# Side-chain changes in a minibinder against a bacterial DUF86 domain-containing protein

Target sequence: MDFAAFRSEPKTIAAVERKLQVISEAAVRLGTQADVLCPGLPWHNIRGIGNWLRHQYDRVDIETLWNTVTDDLPPLKVAVDRALNTPPPA

Starting binder sequence: SEKRRRKIIRLLKALRDLLSALIQLAEAFEEMEEEEHHGHHHHHHHLEAIIEAIMEIIDANSDKLQEAIDELAQ

Computed backbone of the complex, before any changes:
């Protein structure tokens, strides 16, 4: 597992958790526009991140946080970049 | 409307920037792990400084994204 340095940084872990919540809220606010702008992404799962994080009473699963950042965020960024190149009409 | 279109674009730009910073953070931690395997212990100070700089960028872009979310919410 190549996240040993990450799991040793509690301030960084807390920050990542909080920012994933903000990303999830952005997906919620985009609503159906997310499906129009960035089709084929698992928007339901992205919106669910905030709910998942709120239900972690003891501590956040650090490996899941790491995998979310390394596996799920890059495709999301690519889709957002694509949407910015062809923004929706007014 | 044109106003709503601009709010969505602003949100997408803030989202892009935050995503980029979070991905860079993960890359910095991956590089730190690789340097430990190669025995370059003193390089940790440089990577720690880079991580701190990335964390500042993350905070700024998170604030921008929150502002864009609030604007879109009405």
């Amino acid at each position: 597992m190549d996240f040993a340095a990450f799991r040793s940084e509690p301030k960084t872990i807390a920050a990542v958790e909080r920012k994933l919540q903000v990303i999830s809220e952005a997906a919620v606010r985009l609503g159906t526009q997310a499906d129009v702008l960035c089709p084929g992404l698992p928007w339901h799962n992205i919106r669910g991140i905030g709910n998942w994080l709120r239900h972690q009473y003891d501590r956040v699963d650090i490996e899941t946080l790491w995998n979310t950042v390394t596996d799920d965020l890059p495709p999301l960024k690519v889709a957002v970049d694509r949407a910015l190149n062809t923004p929706p009409p007014a | 409307s044109e106003k709503r279109r601009r709010k969505i674009i602003r949100l997408l730009k803030a989202l892009r920037d935050l995503l980029s910073a979070l991905i860079q953070l993960a890359e910095a931690f991956e590089e730190m792990e690789e340097e430990e395997h190669h025995g370059h212990h003193h390089h940790h100070h440089h990577l720690e400084a880079i991580i701190e700089a990335i964390m500042e960028i993350i905070d700024a872009n998170s604030d921008k994204l929150q502002e864009a979310i609030d604007e879109l919410a009405q």

The 74-residue binder lays two helices against a largely helical target site, where nonpolar residues such as Ile23, Trp66 and Leu73 lie among charged ones such as Lys19 and Arg29. All structures and binding outcomes here are computed, not measured.

Each candidate is compared with the parent sequence, the best design up to that point. Changed residues belong to the binder, and their contact partners to the target.

## Arg5→Trp, Leu11→Trp, Glu33→Phe

Arg5 hydrogen-bonds to the Pro88 backbone, Leu11 touches Leu30, and Glu33 bonds to the Ala5 backbone near Asp2. Predicted affinity is much lower. Trp5 meets Leu37 and Pro88, Trp11 reaches Ala26, Leu30 and Trp43, and Phe33 touches Ala4. Lost hydrogen bonds or added bulk could be responsible.

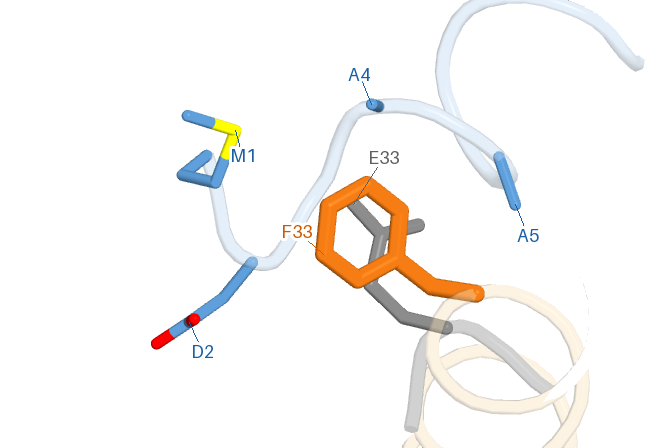
Glu33→Phe near target Asp2, Ala4 and Ala5, with the old side chain gray, the new one orange and target residues blue, as in all close-ups. These views use one predicted model apiece and draw its polar contacts as dashes; a bond that most other predictions lack is treated as absent in the text.

## Phe29→Tyr

Phe29 rests among Ala5, Phe6, Glu9, Thr12 and Trp66. The candidate is predicted to bind more tightly and becomes the parent sequence. Tyrosine keeps these contacts and adds a hydrogen bond to Thr12, so its hydroxyl probably suits the polar edge of this patch.

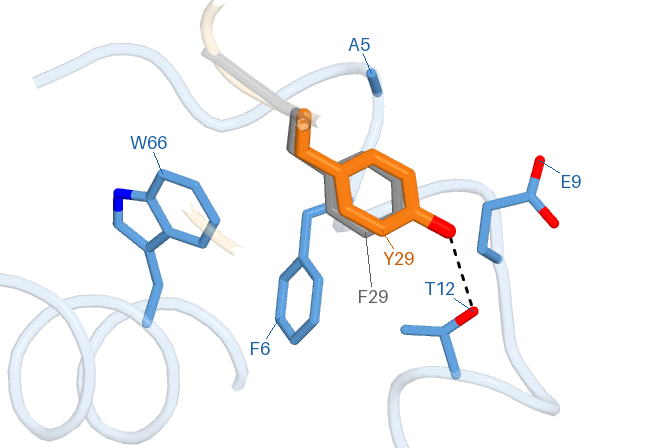
Phe29→Tyr with target Phe6, Thr12 and Trp66.

## Leu15→Val, Leu19→Asp, Met32→Val

Leu15 contacts Ile23 and Val80, Leu19 sits against Leu73, Leu76 and Lys77, and Met32 touches Ala5. This candidate falls far behind in the prediction, with no reliable placement on the target. Burying aspartate among leucines is a plausible cause, though the shorter valines may contribute.

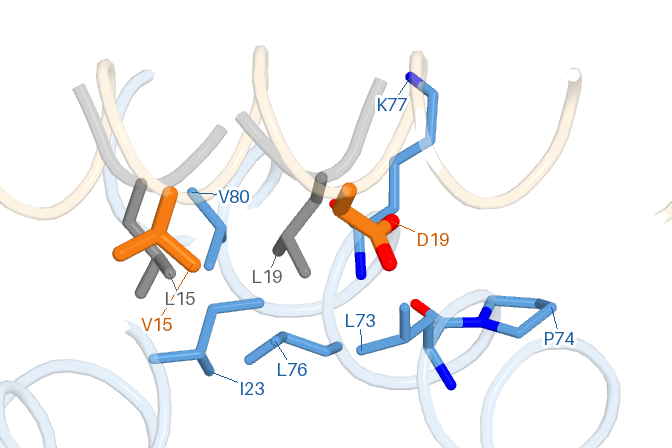
Leu19→Asp and Leu15→Val with target Ile23, Leu73, Leu76 and Val80.

## Ile8→Leu, Glu30→Phe, Met32→Phe

Ile8 grazes Leu30, Gln33 and Leu37, Glu30 lies against Trp66, and Met32 meets Ala5. Predicted affinity is lower. Leu8 touches Leu37 and Pro88, Phe30 touches Trp66 and Thr70, and Phe32 reaches Phe3. The binder shifts and its Tyr29 loses Ala5 and Glu9, suggesting that the new contacts displace useful ones.

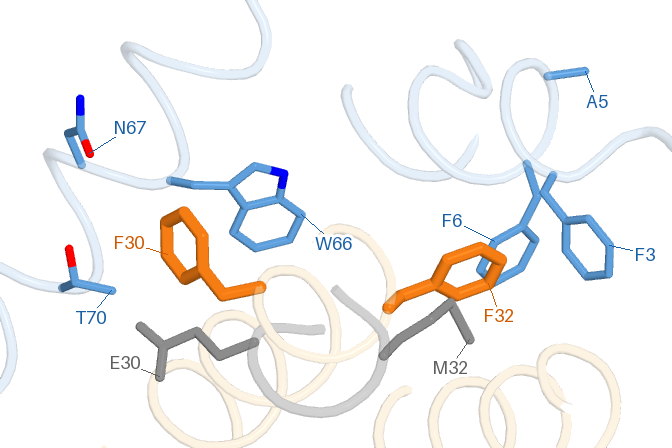
Glu30→Phe and Met32→Phe with target Phe3, Trp66 and Thr70.

## Ile8→Pro, Ile23→Thr, Leu65→Asn

Ile8 is peripheral, whereas Ile23 contacts Leu73, Pro74 and Lys77, and Leu65 covers Val22, Ile23 and Ala26. The candidate is predicted to bind far more weakly, and its position is uncertain. Proline may disrupt the first helix, while the polar replacements probably match their nonpolar partners poorly.

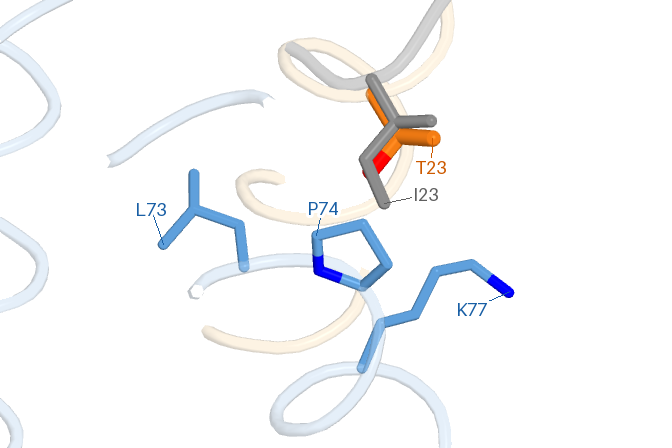
Ile23→Thr with target Leu73, Pro74 and Lys77.

## Gln66→Arg

Gln66 only brushes Val22 and Glu25. Predicted affinity is essentially unchanged, and the parent sequence stays. Arg66 forms a salt bridge with Glu25, but at the interface edge, competition from water may cancel the benefit.

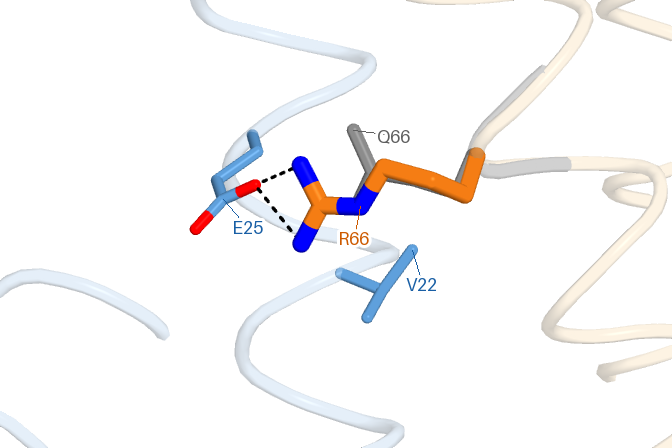
Gln66→Arg with target Val22 and Glu25.

## Ile23→Gly, Leu72→Tyr, Ala73→Gln

Ile23 lies against Leu73, Pro74 and Lys77, while Leu72 and Ala73 both touch Arg29. The candidate comes out behind in the prediction. Tyr72 adds Leu30 and Gln73 hydrogen-bonds to Arg29, but Gly23 makes no lasting contact. Lost packing and glycine's flexibility may outweigh the additions.

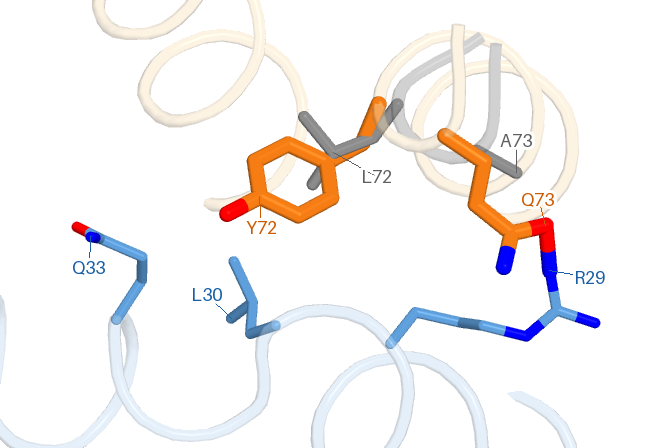
Leu72→Tyr and Ala73→Gln with target Arg29, Leu30 and Gln33.

## Leu19→Gln

Leu19 contacts Leu73, Leu76 and Lys77. Predicted affinity is much lower with glutamine. It keeps Leu76 and Lys77 but loses Leu73, and the binder shifts. A polar amide probably gives up its water here without finding a hydrogen-bond partner.

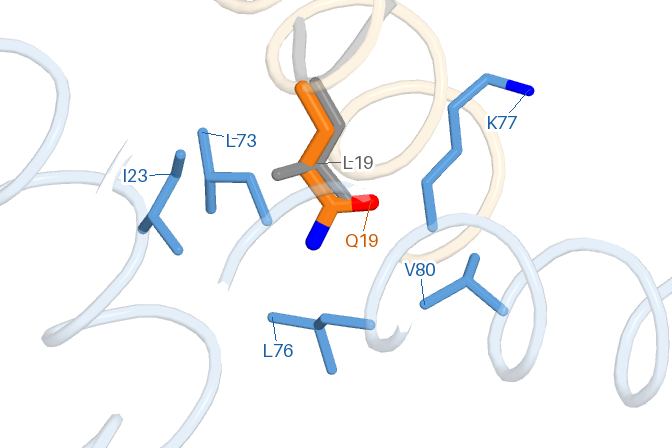
Leu19→Gln with target Leu73, Leu76 and Lys77.

## Tyr29→Ile

Tyr29 spans Ala5, Phe6, Glu9 and Trp66 and hydrogen-bonds to Thr12. Weaker binding is predicted for this candidate. Isoleucine retains only Phe6 and Trp66, suggesting that a nonpolar side chain alone is insufficient without the ring's reach.

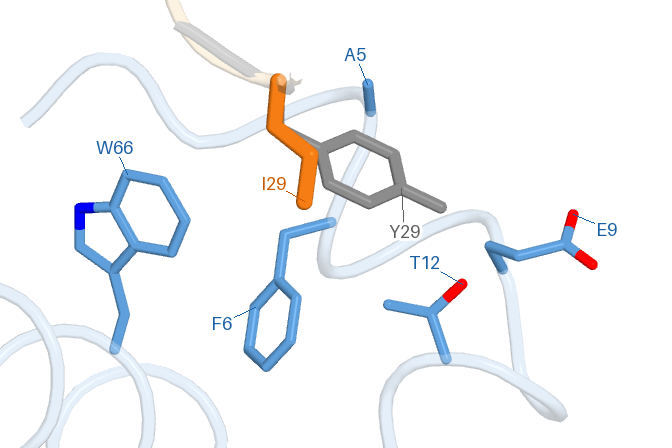
Tyr29→Ile with target Phe6, Thr12 and Trp66.

## Ala26→Pro

Ala26 sits against Trp66, within the binder's first helix. The prediction puts this candidate far behind. Pro26 touches Val69 and Thr70 as well as Trp66, while binder Glu30 loses Trp66. Proline cannot donate a backbone hydrogen bond and probably strains the helix.

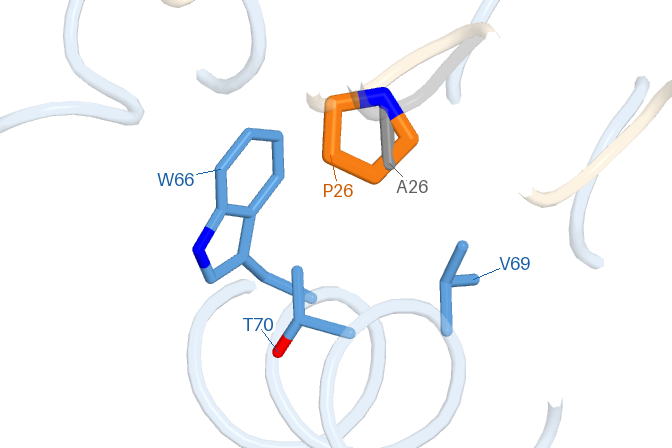
Ala26→Pro with target Trp66, Val69 and Thr70.

## Leu19→Met

Leu19 again starts against Leu73, Leu76 and Lys77. The candidate comes out level in the prediction and is not retained. Methionine keeps these partners and adds Val80, which binder Leu15 loses. Together with the glutamine result, this suggests that nonpolar character matters more here than exact shape.

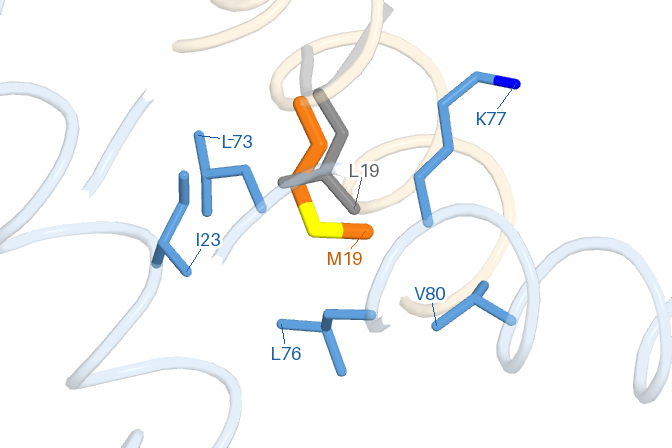
Leu19→Met with target Leu73, Leu76, Lys77 and Val80.

## Glu33→Asp, Glu48→Met, Asp59→Glu

Glu33 bonds to the Ala5 backbone but lies near the like-charged Asp2. Glu48 has no regular partner, and Asp59 forms a salt bridge with Lys19. Predicted affinity is higher, and all three changes enter the parent sequence.

Asp33 hydrogen-bonds to the backbone of Phe3, Ala4 and Ala5 and is no longer close to Asp2. Glu59 keeps the salt bridge, and Met48 grazes Glu9. The shorter acid's fit at position 33 is an attractive explanation, but no candidate isolates it.

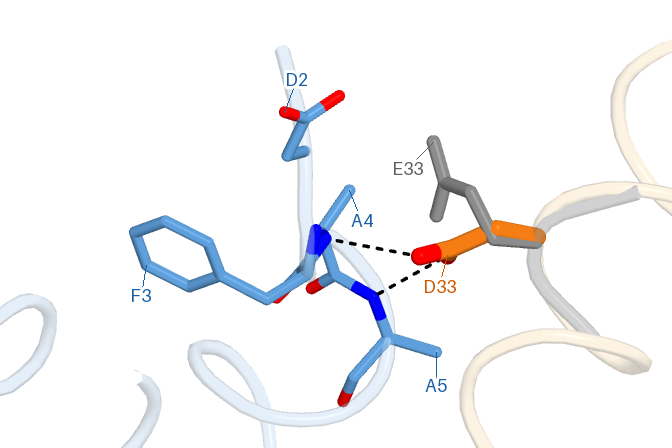
Glu33→Asp with target Asp2, Phe3, Ala4 and Ala5.

## Arg5→Glu, Ile8→Arg, Leu22→Ala

Arg5 touches Pro88, Ile8 now contacts Leu30 and Leu37, and Leu22 lies between Lys19 and Leu73. The candidate is predicted to bind much more weakly and has no dependable binding position. A charge beside the target leucines and a gap at position 22 could both contribute.

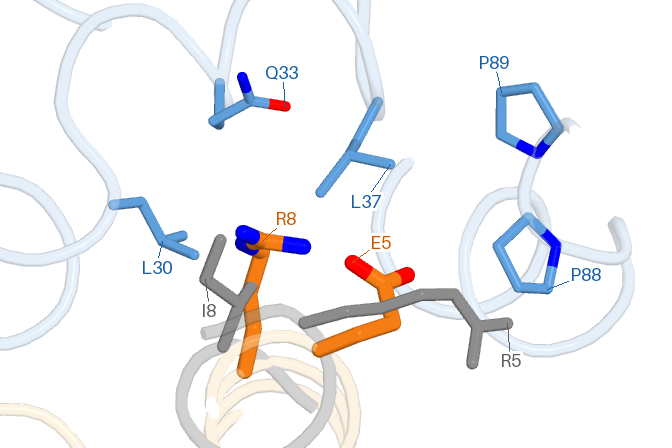
Ile8→Arg and Arg5→Glu with target Leu30, Leu37 and Pro88.

## Leu65→Val

Leu65 contacts Val22 and Ala26. Predicted affinity holds about steady, so leucine stays. Valine keeps only Val22, while binder Ser62 gains a hydrogen bond to Lys19. The position appears to tolerate a smaller nonpolar residue.

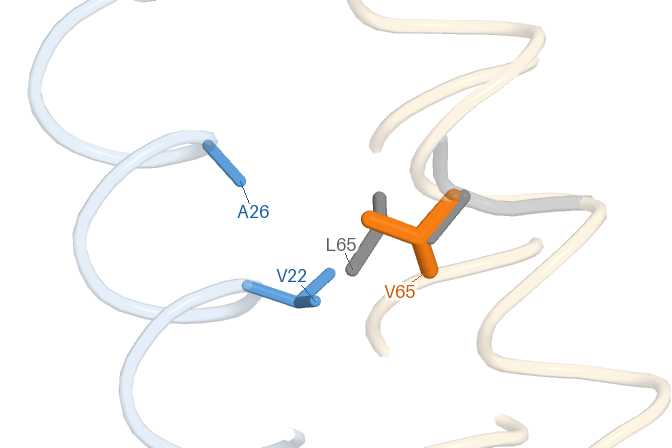
Leu65→Val with target Val22 and Ala26.

## Gln66→Lys

Gln66 makes glancing contact with Val22 and Glu25. The prediction is about even, and the parent sequence stands. Lys66 leans on Val22 but brings its charge near Lys19. As with arginine, the outcome suggests that this edge position contributes little.

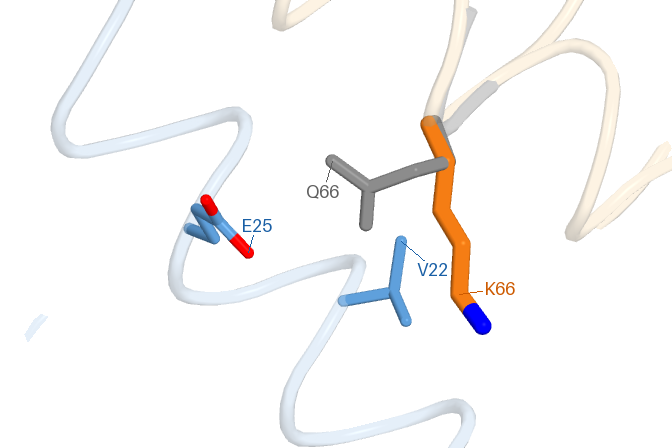
Gln66→Lys with target Val22 and Glu25.

## Arg5→Trp, Leu11→Trp, Tyr29→Lys

Arg5 touches Pro88, Leu11 meets Ala26 and Leu30, and Tyr29 fills the patch between Thr12 and Trp66. Predicted affinity drops sharply. Trp5 adds Leu37 and Cys38 and Trp11 adds Trp43, but Lys29 keeps only Trp66. Losing tyrosine probably hurts, as it does with isoleucine, and Trp11 may add crowding.

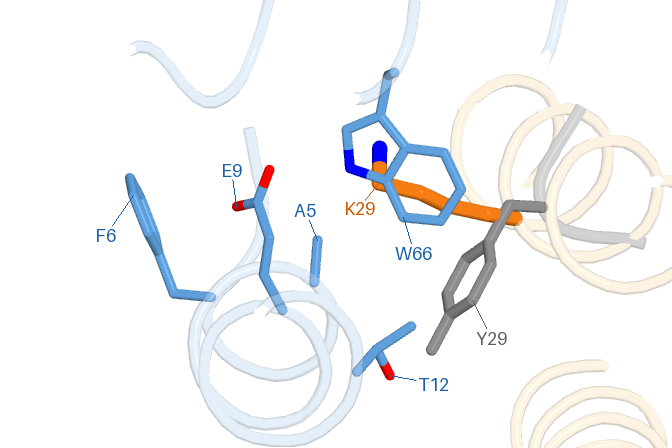
Tyr29→Lys with target Phe6, Thr12 and Trp66.

## Asp33→Ser, Ile58→Glu, Leu72→Pro

Asp33 bonds to the backbone from Phe3 to Ala5, Ile58 rests on Lys19, and Leu72 covers Arg29 and Leu30. Much weaker binding is predicted. Glu58 gains a salt bridge with Lys19, but Ser33 keeps only the Ala5 hydrogen bond, and Pro72 loses steady contact. These losses, perhaps with helix distortion, seem to dominate.

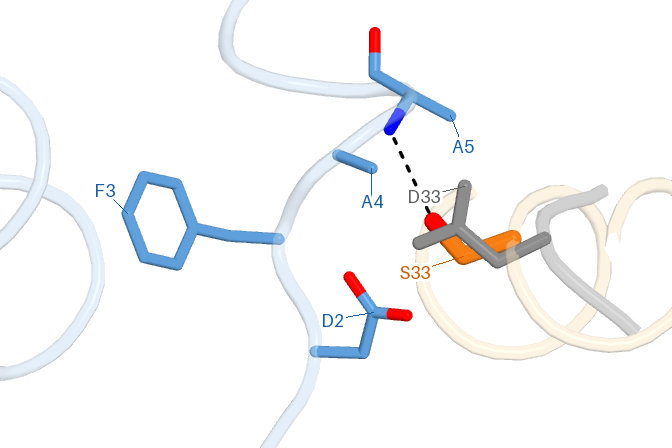
Asp33→Ser with target Asp2, Phe3, Ala4 and Ala5.

## Arg5→Trp, Met55→Lys, Gln66→Met

Arg5 contacts Pro88, Met55 skims Thr12 and Ala15, and Gln66 skims Val22 and Glu25. The candidate roughly ties in the prediction and is not carried forward. Trp5 adds Leu37, Lys55 hydrogen-bonds to Thr12, and Met66 rests on Val22. Trp5 is tolerated in this combination, so the earlier losses involving it more likely reflect the accompanying changes, including the shared Leu11→Trp.

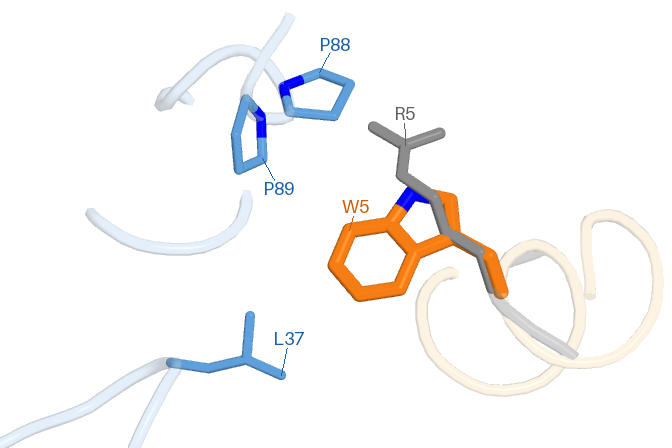
Arg5→Trp with target Leu37, Pro88 and Pro89.

## Final design

The best design carries Phe29→Tyr, Glu33→Asp, Glu48→Met and Asp59→Glu. Its predicted affinity is much higher than that of the starting binder, and its interface is modelled with confidence.

Final binder sequence: SEKRRRKIIRLLKALRDLLSALIQLAEAYEEMDEEEHHGHHHHHHHLMAIIEAIMEIIEANSDKLQEAIDELAQ

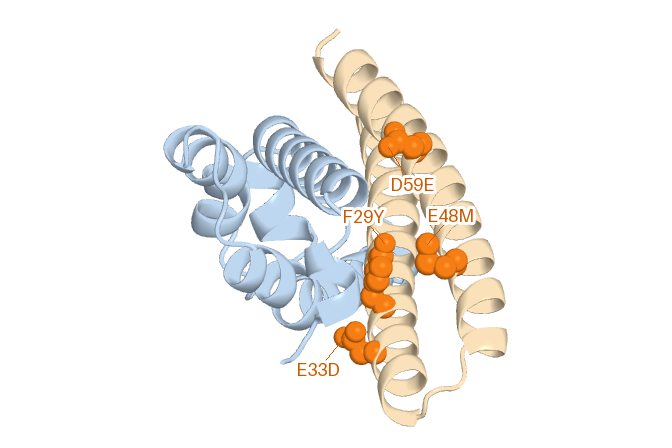
The final complex, with the target pale blue, the binder pale orange and side chains that differ from the start as orange spheres.

## What the predictions favor

The predictions favor a nonpolar stripe along the binder's first helix: Leu11, Leu12, Leu15, Leu18, Leu19, Leu22 and Ile23. The evidence is clearest at position 19, where leucine or methionine suits target Leu73 and Leu76 and glutamine does not. Further along, they favor alanine over proline at 26, and tyrosine at 29 to contact target Trp66 while bonding to Thr12. Aspartate at 33 fits the target's N-terminal backbone, although its support comes from combined changes.

On the second helix, the favored design pairs an acid at 59 with target Lys19 and sets nonpolar residues at 65, 69 and 72 against the target surface from Val22 to Leu30. Positions 65 and 66 allow some variation without a predicted gain.

The predictions argue against proline within the helices, polar or much smaller residues in the nonpolar stripe, and loss of the ring at 29. Tryptophan at 11 is also suspect. Extra contacts or salt bridges at the rim do not appear to compensate for disturbing these positions.